A tyrosine in a loop of the bacterial endoribonuclease YbeY marks one end of the site considered here. From that loop the site runs along a β-strand and onto neighbouring helices bearing histidines, phenylalanines and acidic residues.

The target sequence is: MSDNTFSLSSTIAHYPTFPYREMKDAILGKKYELSVAFVGTARAQKLNVAYRQKTYVPNVLSFPLDDAHGEIYLCPEIAYPEAKDFNLTKDGYIAFLFIHGLLHLKGHDHGATMEALEQRYMKRFNIA

The starting design, a minibinder of 82 residues, is: MTEEERLAELILRALERLLEEEAERIEVEEITPDGITFRVRLRSEPAGYASLALRVEDGRVFRATLGPVEGRVARVYVELNR

Modelled complex:
């Protein structure tokens, strides 16, 4: 019997293989209810317009719906070309963006502390 | 001035273009070696966080995250470390 504290869906054919549930559990705890979706550029833009009233295409969107429930949307199509600018593999950048989104849902603000946590989780999950 | 202050000016211009329809005013709030925080007065209250790669005029690319929002004021954090 599984709890339903983690769901992952995709409207695109392929996305990187990582232990997304383990990563979510490590950062947010097993009781946090997270929905993750991999989407294409058009859907990412529509979500940004619908929920944020903005038209640019984000590489990740994180919605803290309440203290124990959130959603993350990832767009590999927009993210993959950006990976080299940050010295990451294409798949590693997707995992980084996922960790980034998780830390925001946990309530971390930007800065040196969040950046240190990002690197620590990257190392913990052997992401390059 | 410092490299971070030079970057703040370039990034501010890029943010003003990106948020032309969404922001009434964008101001530098804090400059550190790790990143720059901008205070943005918005026309509406967006939900959640969005991340994107922001390209400035000289071709450099920075990761920018928009959020959190308190009323119509949001912060944009732009990471200077790559």
């Amino acid at each position: 019997m599984s709890d339903n504290t983690f769901s992952l869906s995709s409207t695109i054919a392929h996305y990187p293989t990582f232990p997304y549930r383990e990563m979510k559990d490590a950062i947010l705890g097993k009781k946090y209810e997270l929905s993750v979706a991999f989407v294409g550029t058009a859907r990412a833009q529509k979500l940004n317009v619908a929920y944020r009233q903005k038209t640019y295409v984000p590489n990740v969107l994180s919605f803290p719906l309440d203290d124990a429930h959130g959603e993350i949307y990832l767009c590999p199509e927009i993210a993959y070309p950006e990976a080299k600018d940050f010295n990451l593999t294409k798949d590693g950048y997707i995992a980084f963006l996922f960790i980034h989104g998780l830390l925001h849902l946990k309530g971390h603000d930007h800065g040196a502390t969040m950046e240190a946590l990002e690197q620590r989780y990257m190392k913990r999950f052997n992401i390059a | 001035m410092t490299e971070e202050e030079r970057l703040a000016e370039l990034i501010l211009r890029a943010l003003e273009r990106l948020l032309e329809e969404e922001a009434e005013r964008i101001e530098v709030e804090e400059i550190t070696p790790d990143g720059i925080t901008f205070r943005v007065r918005l026309r509406s209250e967006p939900a959640g966080y969005a991340s994107l790669a922001l390209r400035v005029e000289d071709g450099r690319v920075f990761r920018a995250t928009l959020g959190p929002v308190e009323g119509r004021v949001a912060r944009v954090y732009v990471e200077l470390n790559r």

All structures and outcomes are computed rather than measured, with each change in binding reflecting how a structure prediction model rates the variant's interface.

In the starting model, the binder's third strand pairs with the target's strand through backbone hydrogen bonds, from Y49 to target S62 and from S51 to target N59 and V60. Binder L18 and L52 rest against the loop tyrosine, Y56, while the binder's fourth strand faces the target's helices. Each variant alters the binder and is compared with the current lead, initially the starting design.

The first variant combines Y49->R with Y77->N and is predicted to bind more weakly. In the lead, Y49 lies against target H104, and Y77 against target H110 and G111. The variant cannot be placed reliably on the target, perhaps because polar side chains replace the aromatic rings near these histidines. Neither substitution is kept.

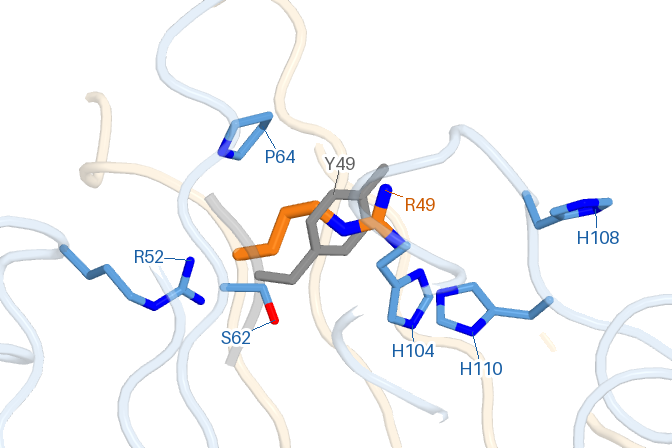
Y49->R, overlaid on the lead's pose near target S62, H104 and H110, with the old side chain gray, the new one orange and target residues blue. Only one of the repeated predictions is pictured each time, with dashes for its possible hydrogen bonds; the description keeps to bonds found in a majority of the models.

With L18->K and R55->Y, predicted binding is again weaker. Binder L18, in the first helix, meets target Y56, whereas R55 only grazes target D85. No dependable pose emerges. A charge beside the tyrosine ring may be unwelcome, but the substitutions cannot be judged separately, and the lead stands.

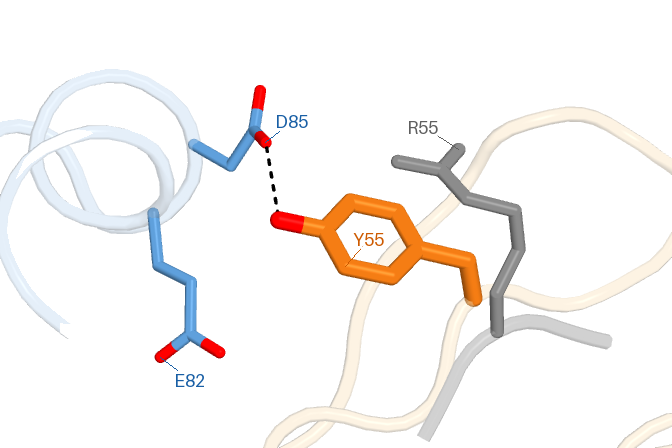
R55->Y beside target E82 and D85.

The single substitution L52->W is predicted to bind far more tightly. Like the leucine, this third-strand tryptophan rests on target Y56, and its broad indole plausibly covers the ring better. The surroundings also adjust: binder E22 leaves target K54 for A50 and a salt bridge with R52, and binder Y49 settles against target S62, while binder P46 and A47 lose contacts with target R52 and Y51, respectively. This variant becomes the current lead.

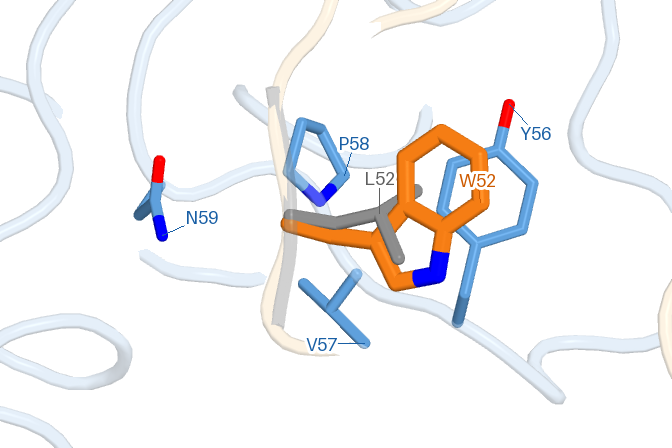
L52->W with target Y56, V57, P58 and N59.

Adding L18->V and D34->E gives a design that is predicted to bind more tightly. The leucine lay against target T55 and Y56; the smaller valine keeps the Y56 contact and hydrogen-bonds to T55 through the backbone. Binder D34, in a loop, initially sat close to the like-charged target E115, which E34 scarcely reaches. A closer fit or reduced repulsion could account for the gain, and both substitutions are carried forward.

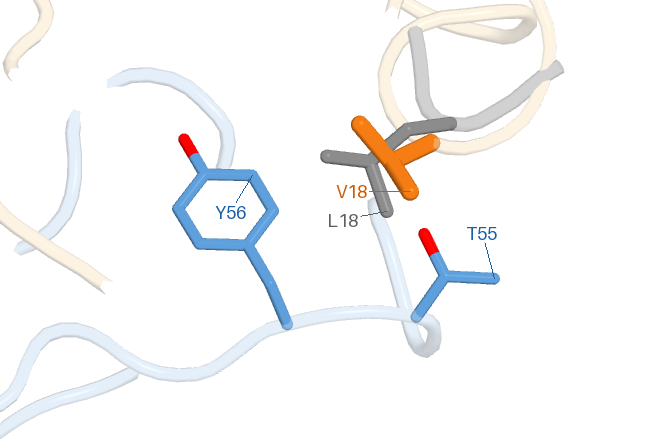
L18->V next to target T55 and Y56.

A50->Y yields a variant predicted to bind more weakly. The third-strand alanine touches only target L61, whereas the tyrosine spreads across N48, V49, L61 and F63, and binder V18 gains a backbone hydrogen bond to target Q53. However, the salt bridge from binder E22 to target R52 disappears, which may outweigh the added packing. The lead is unchanged.

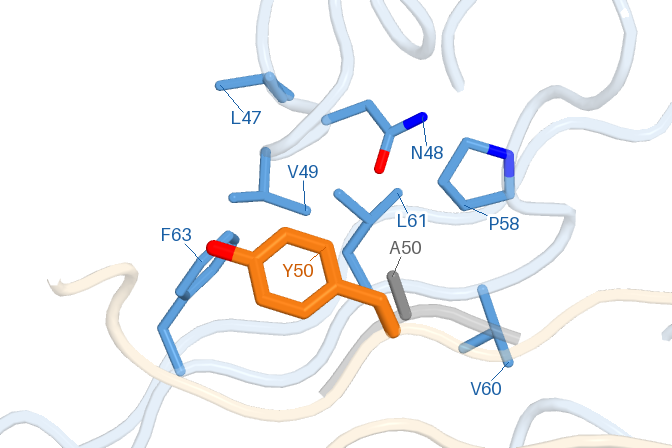
A50->Y among target N48, V49, L61 and F63.

The pair G48->F and S51->F is predicted to bind far more weakly. Binder G48 skims target S62, F63 and P64, and S51 both pairs with the target's strand and hydrogen-bonds to target H100. The variant has no trustworthy placement and is discarded. Bulky rings probably crowd the strand pairing, and phenylalanine cannot reproduce the serine's side-chain hydrogen bond.

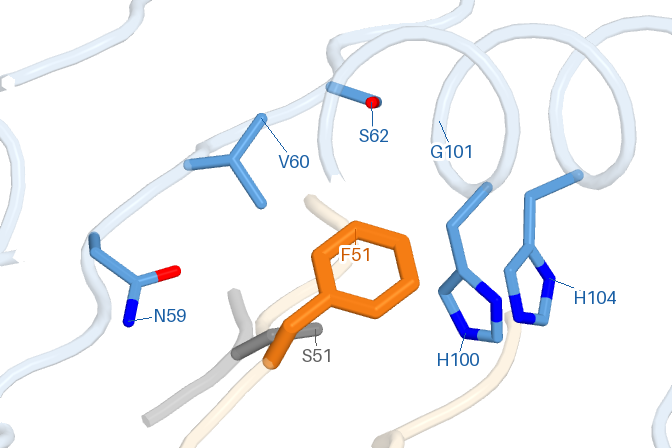
S51->F near target N59, V60 and H100.

For E45->L with Y49->F, the prediction is also much weaker binding. Binder loop position 45 stays peripheral, brushing target Y51 instead of V49. F49 preserves the tyrosine's backbone bond and its contacts with target S62 and H104, and adds P64. Elsewhere the E22 salt bridge is lost, as are the contacts of binder A50 with target L61 and binder A53 with target F86. The local contacts do not explain these losses, and the lead is retained.

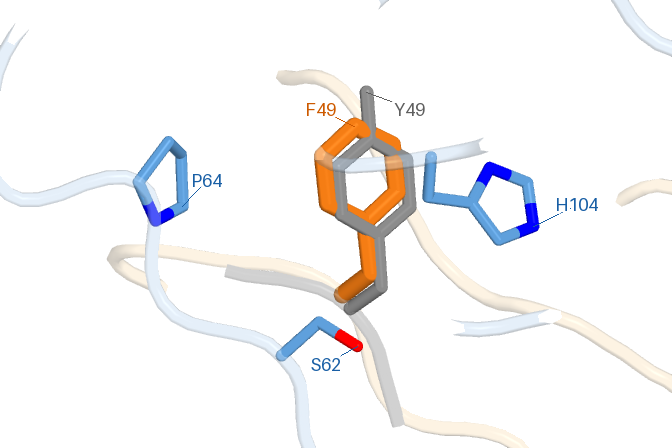
Y49->F with target S62, P64 and H104.

A50->Y together with V69->E is predicted to bind more tightly. Y50 again extends the alanine's contact with target L61 to N48, V49 and F63, but now the E22 salt bridge survives. Binder A47 gains contact with target F63, while binder P46 leaves target V49. Only V69->E distinguishes this variant from A50->Y alone, yet neither residue at this fourth-strand position touches the target consistently, so its influence is presumably indirect. The variant becomes the current lead.

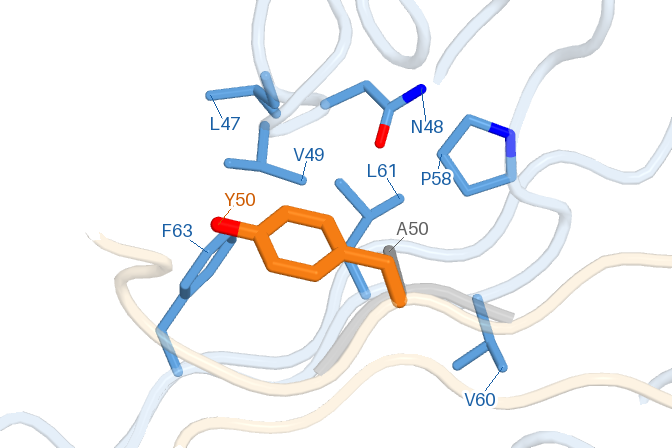
A50->Y, in the variant also carrying V69->E, with target N48, V49, L61 and F63.

Y49->Q with S51->Q is predicted to bind much more weakly, and the lead stays. Both positions pair with the target's strand, with side chains reaching target H104 and H100, respectively. The model finds no convincing arrangement for the variant. Glutamine can form hydrogen bonds, but it probably matches neither the flat face of tyrosine nor the short reach of serine.

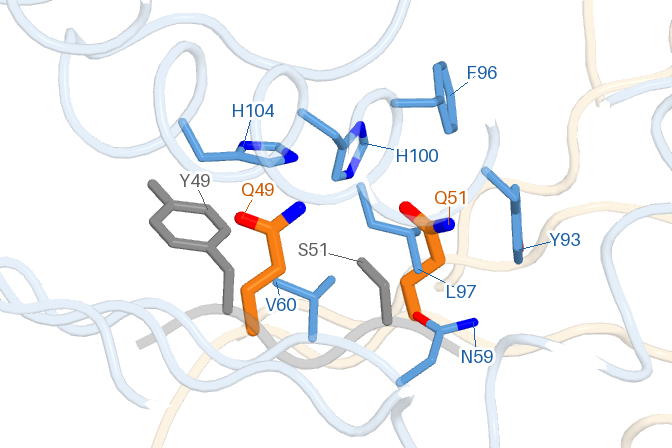
S51->Q and Y49->Q near target N59, V60, H100 and H104.

Combining Y49->R and A53->L gives far weaker predicted binding. The lead's Y49 ring lies on target S62 and H104, and its A53, further along the strand, fits against target E82 and F86. With no reliable pose, ring loss and crowding by leucine both remain possible causes. The pair is dropped.

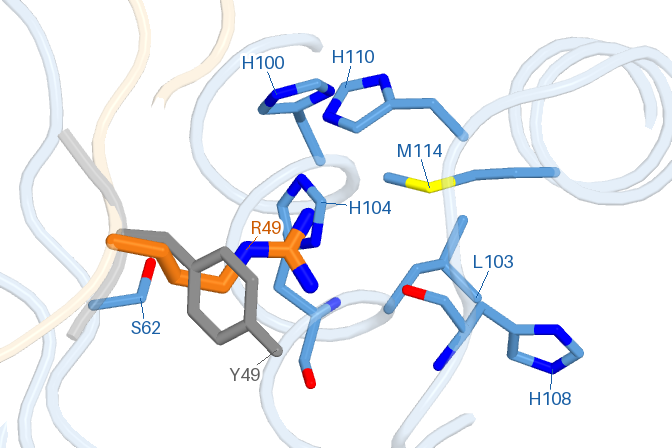
Y49->R, overlaid on the lead's pose near target S62, H104 and H110.

The variant carrying E22->R and Y77->N is predicted to bind far more weakly and is set aside. Binder E22 touches target A50 and pairs with R52, so an arginine would be expected to turn attraction into repulsion. The accompanying substitution removes the ring that meets target H110. Because the resulting pose is uncertain, neither effect can be singled out.

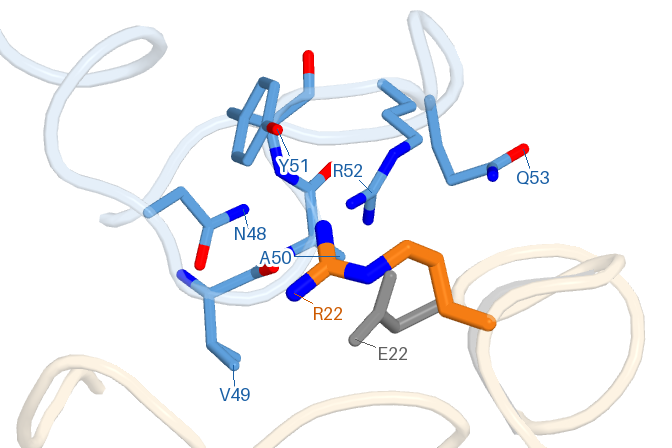
E22->R, overlaid on the lead's pose near target A50 and R52.

Y50->F alone is predicted to bind much more weakly. The phenylalanine retains target N48, L61 and F63 but exchanges V49 for P58. Binder L66 also loses target V49, and binder E22 loses target A50, despite a new hydrogen bond from binder Y77 to target E115. Since only a hydroxyl is removed, that group seems to help position the ring against the target's loop. The lead keeps its tyrosine.

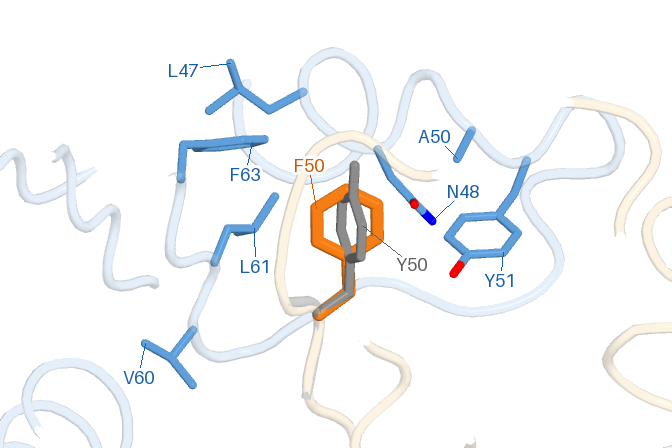
Y50->F among target N48, L61 and F63.

With Y50->R and A53->R, binding is predicted to be far weaker. Long, charged side chains replace the ring on target V49, L61 and F63 and the methyl group beside target E82 and F86. The complex cannot be modelled with confidence, suggesting that a possible attraction to E82 does not repay the disturbed packing. Neither is adopted.

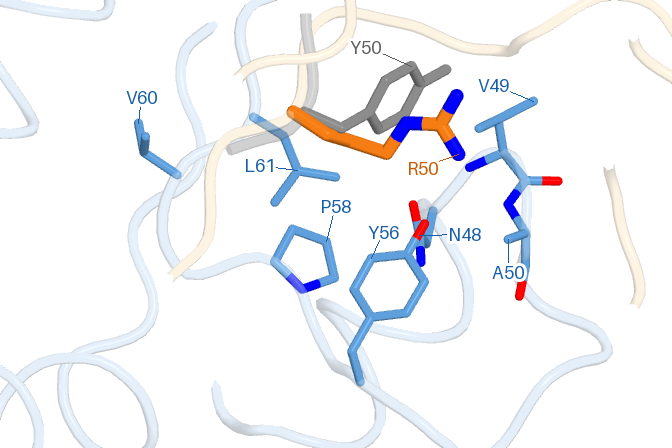
Y50->R, overlaid on the lead's pose near target N48, V49 and L61.

Y49->Q paired with N81->D is predicted to bind far more weakly. Besides removing the ring from target H104, it puts a negative charge at a binder loop position that hydrogen-bonds to target E115, where repulsion is likely. No credible binding mode results, and the lead remains.

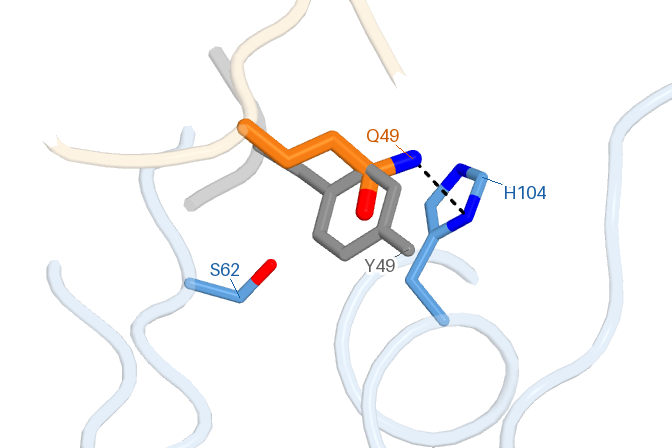
Y49->Q beside target S62 and H104.

Much weaker binding is likewise predicted for Y49->R with S51->G. Glycine lacks the hydroxyl that reaches target H100 and may loosen the pairing strand, while arginine again replaces the ring at target H104. The variant finds no settled position and is not kept.

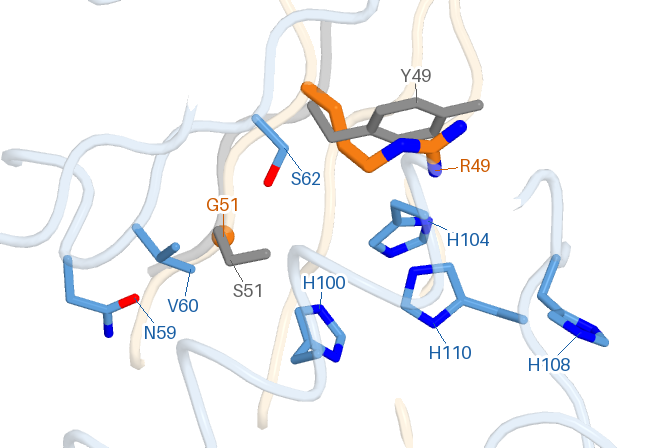
Y49->R and S51->G, overlaid on the lead's pose near target S62, H100 and H104.

E20->A with Y50->L is predicted to bind far more weakly. The binder's loop glutamate lay against target Q53, whereas the alanine has no lasting partner. L50 keeps target N48 and L61 but trades V49 and F63 for Y51 and P58. Binder E22 moves from target A50 to Y51 and Q53, and binder E34 reaches target A112, but binder A53 and L66 lose target F86 and V49, respectively. As with phenylalanine, replacing Y50 appears to disturb the loop contacts. The lead is unchanged.

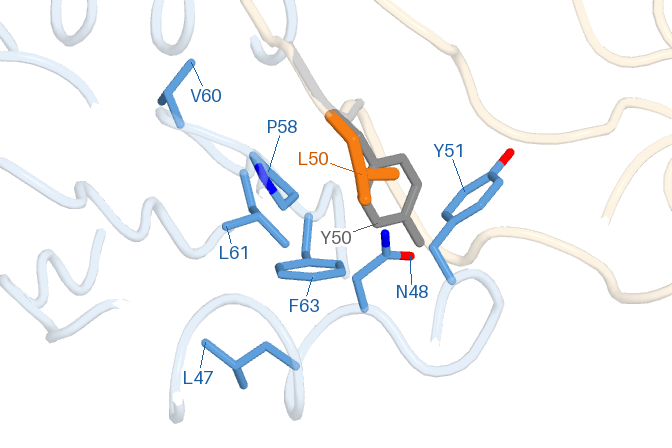
Y50->L among target N48, Y51, P58 and L61.

L19->Q with E20->D is predicted to bind much more weakly. Binder L19 rested on target Y56 and E20 on target Q53, and neither replacement holds a steady contact. The binder shifts, losing the V18 backbone bond to target T55 and the contacts of Y50 and L66 with target V49. A more polar residue at 19 and a shorter one at 20 may together release the target's loop, and neither is kept.

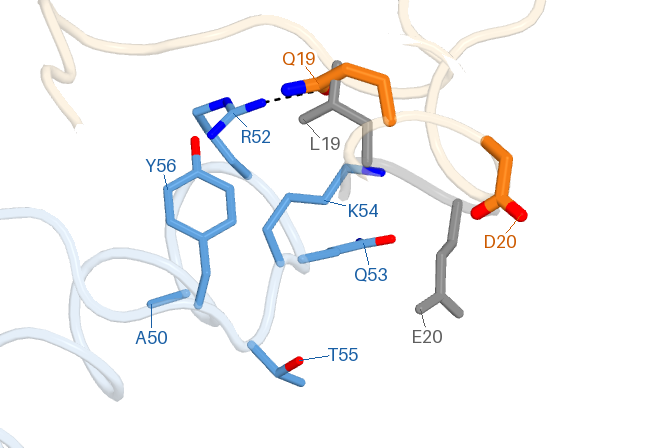
L19->Q and E20->D near target Q53, T55 and Y56.

The best design overall is the eighth variant, which carries L18->V, D34->E, A50->Y, L52->W and V69->E. Its interface is modelled with confidence, and it is predicted to bind far more tightly than the starting design.

Its sequence is: MTEEERLAELILRALERVLEEEAERIEVEEITPEGITFRVRLRSEPAGYYSWALRVEDGRVFRATLGPEEGRVARVYVELNR

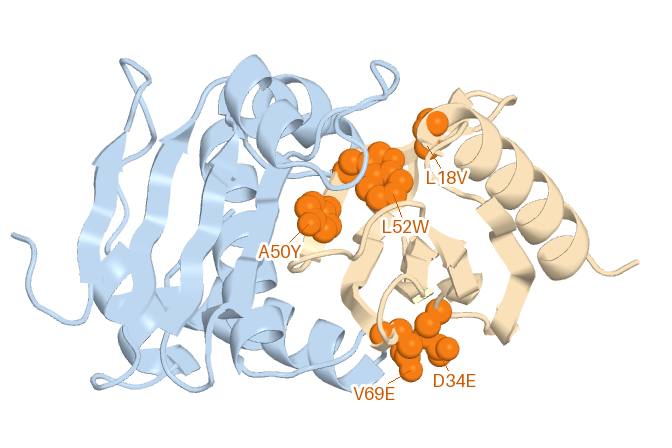
The final complex, with the target pale blue, the binder pale orange and side chains that differ from the start as orange spheres.

The predictions favor a binder that pairs a strand with target N59, V60 and S62 and surrounds target Y56 with hydrophobic side chains. Tryptophan at binder position 52 is the clearest individual gain, with V18 and L19 alongside it. On the pairing strand, the favored residues are tyrosine at 49 against target H104, serine at 51 for target H100 and a small residue at 53 beside target F86, although these were only changed in combination. Tyrosine at 50 suits the patch formed by target V49, L61 and F63, but helps only with the accompanying E69, and phenylalanine does not replace it.

Around this core, the favored design keeps binder E22 opposite target R52, E20 on target Q53, Y77 on target H110 and a neutral N81 beside target E115. Binder V61, R63 and T65, never varied, cover the target's F86, F96 and histidines. The predictions argue against long polar or charged side chains at 49, 50, 51 and 53, bulk at 48 and 51, a positive charge facing target R52, and added packing that costs the salt bridge.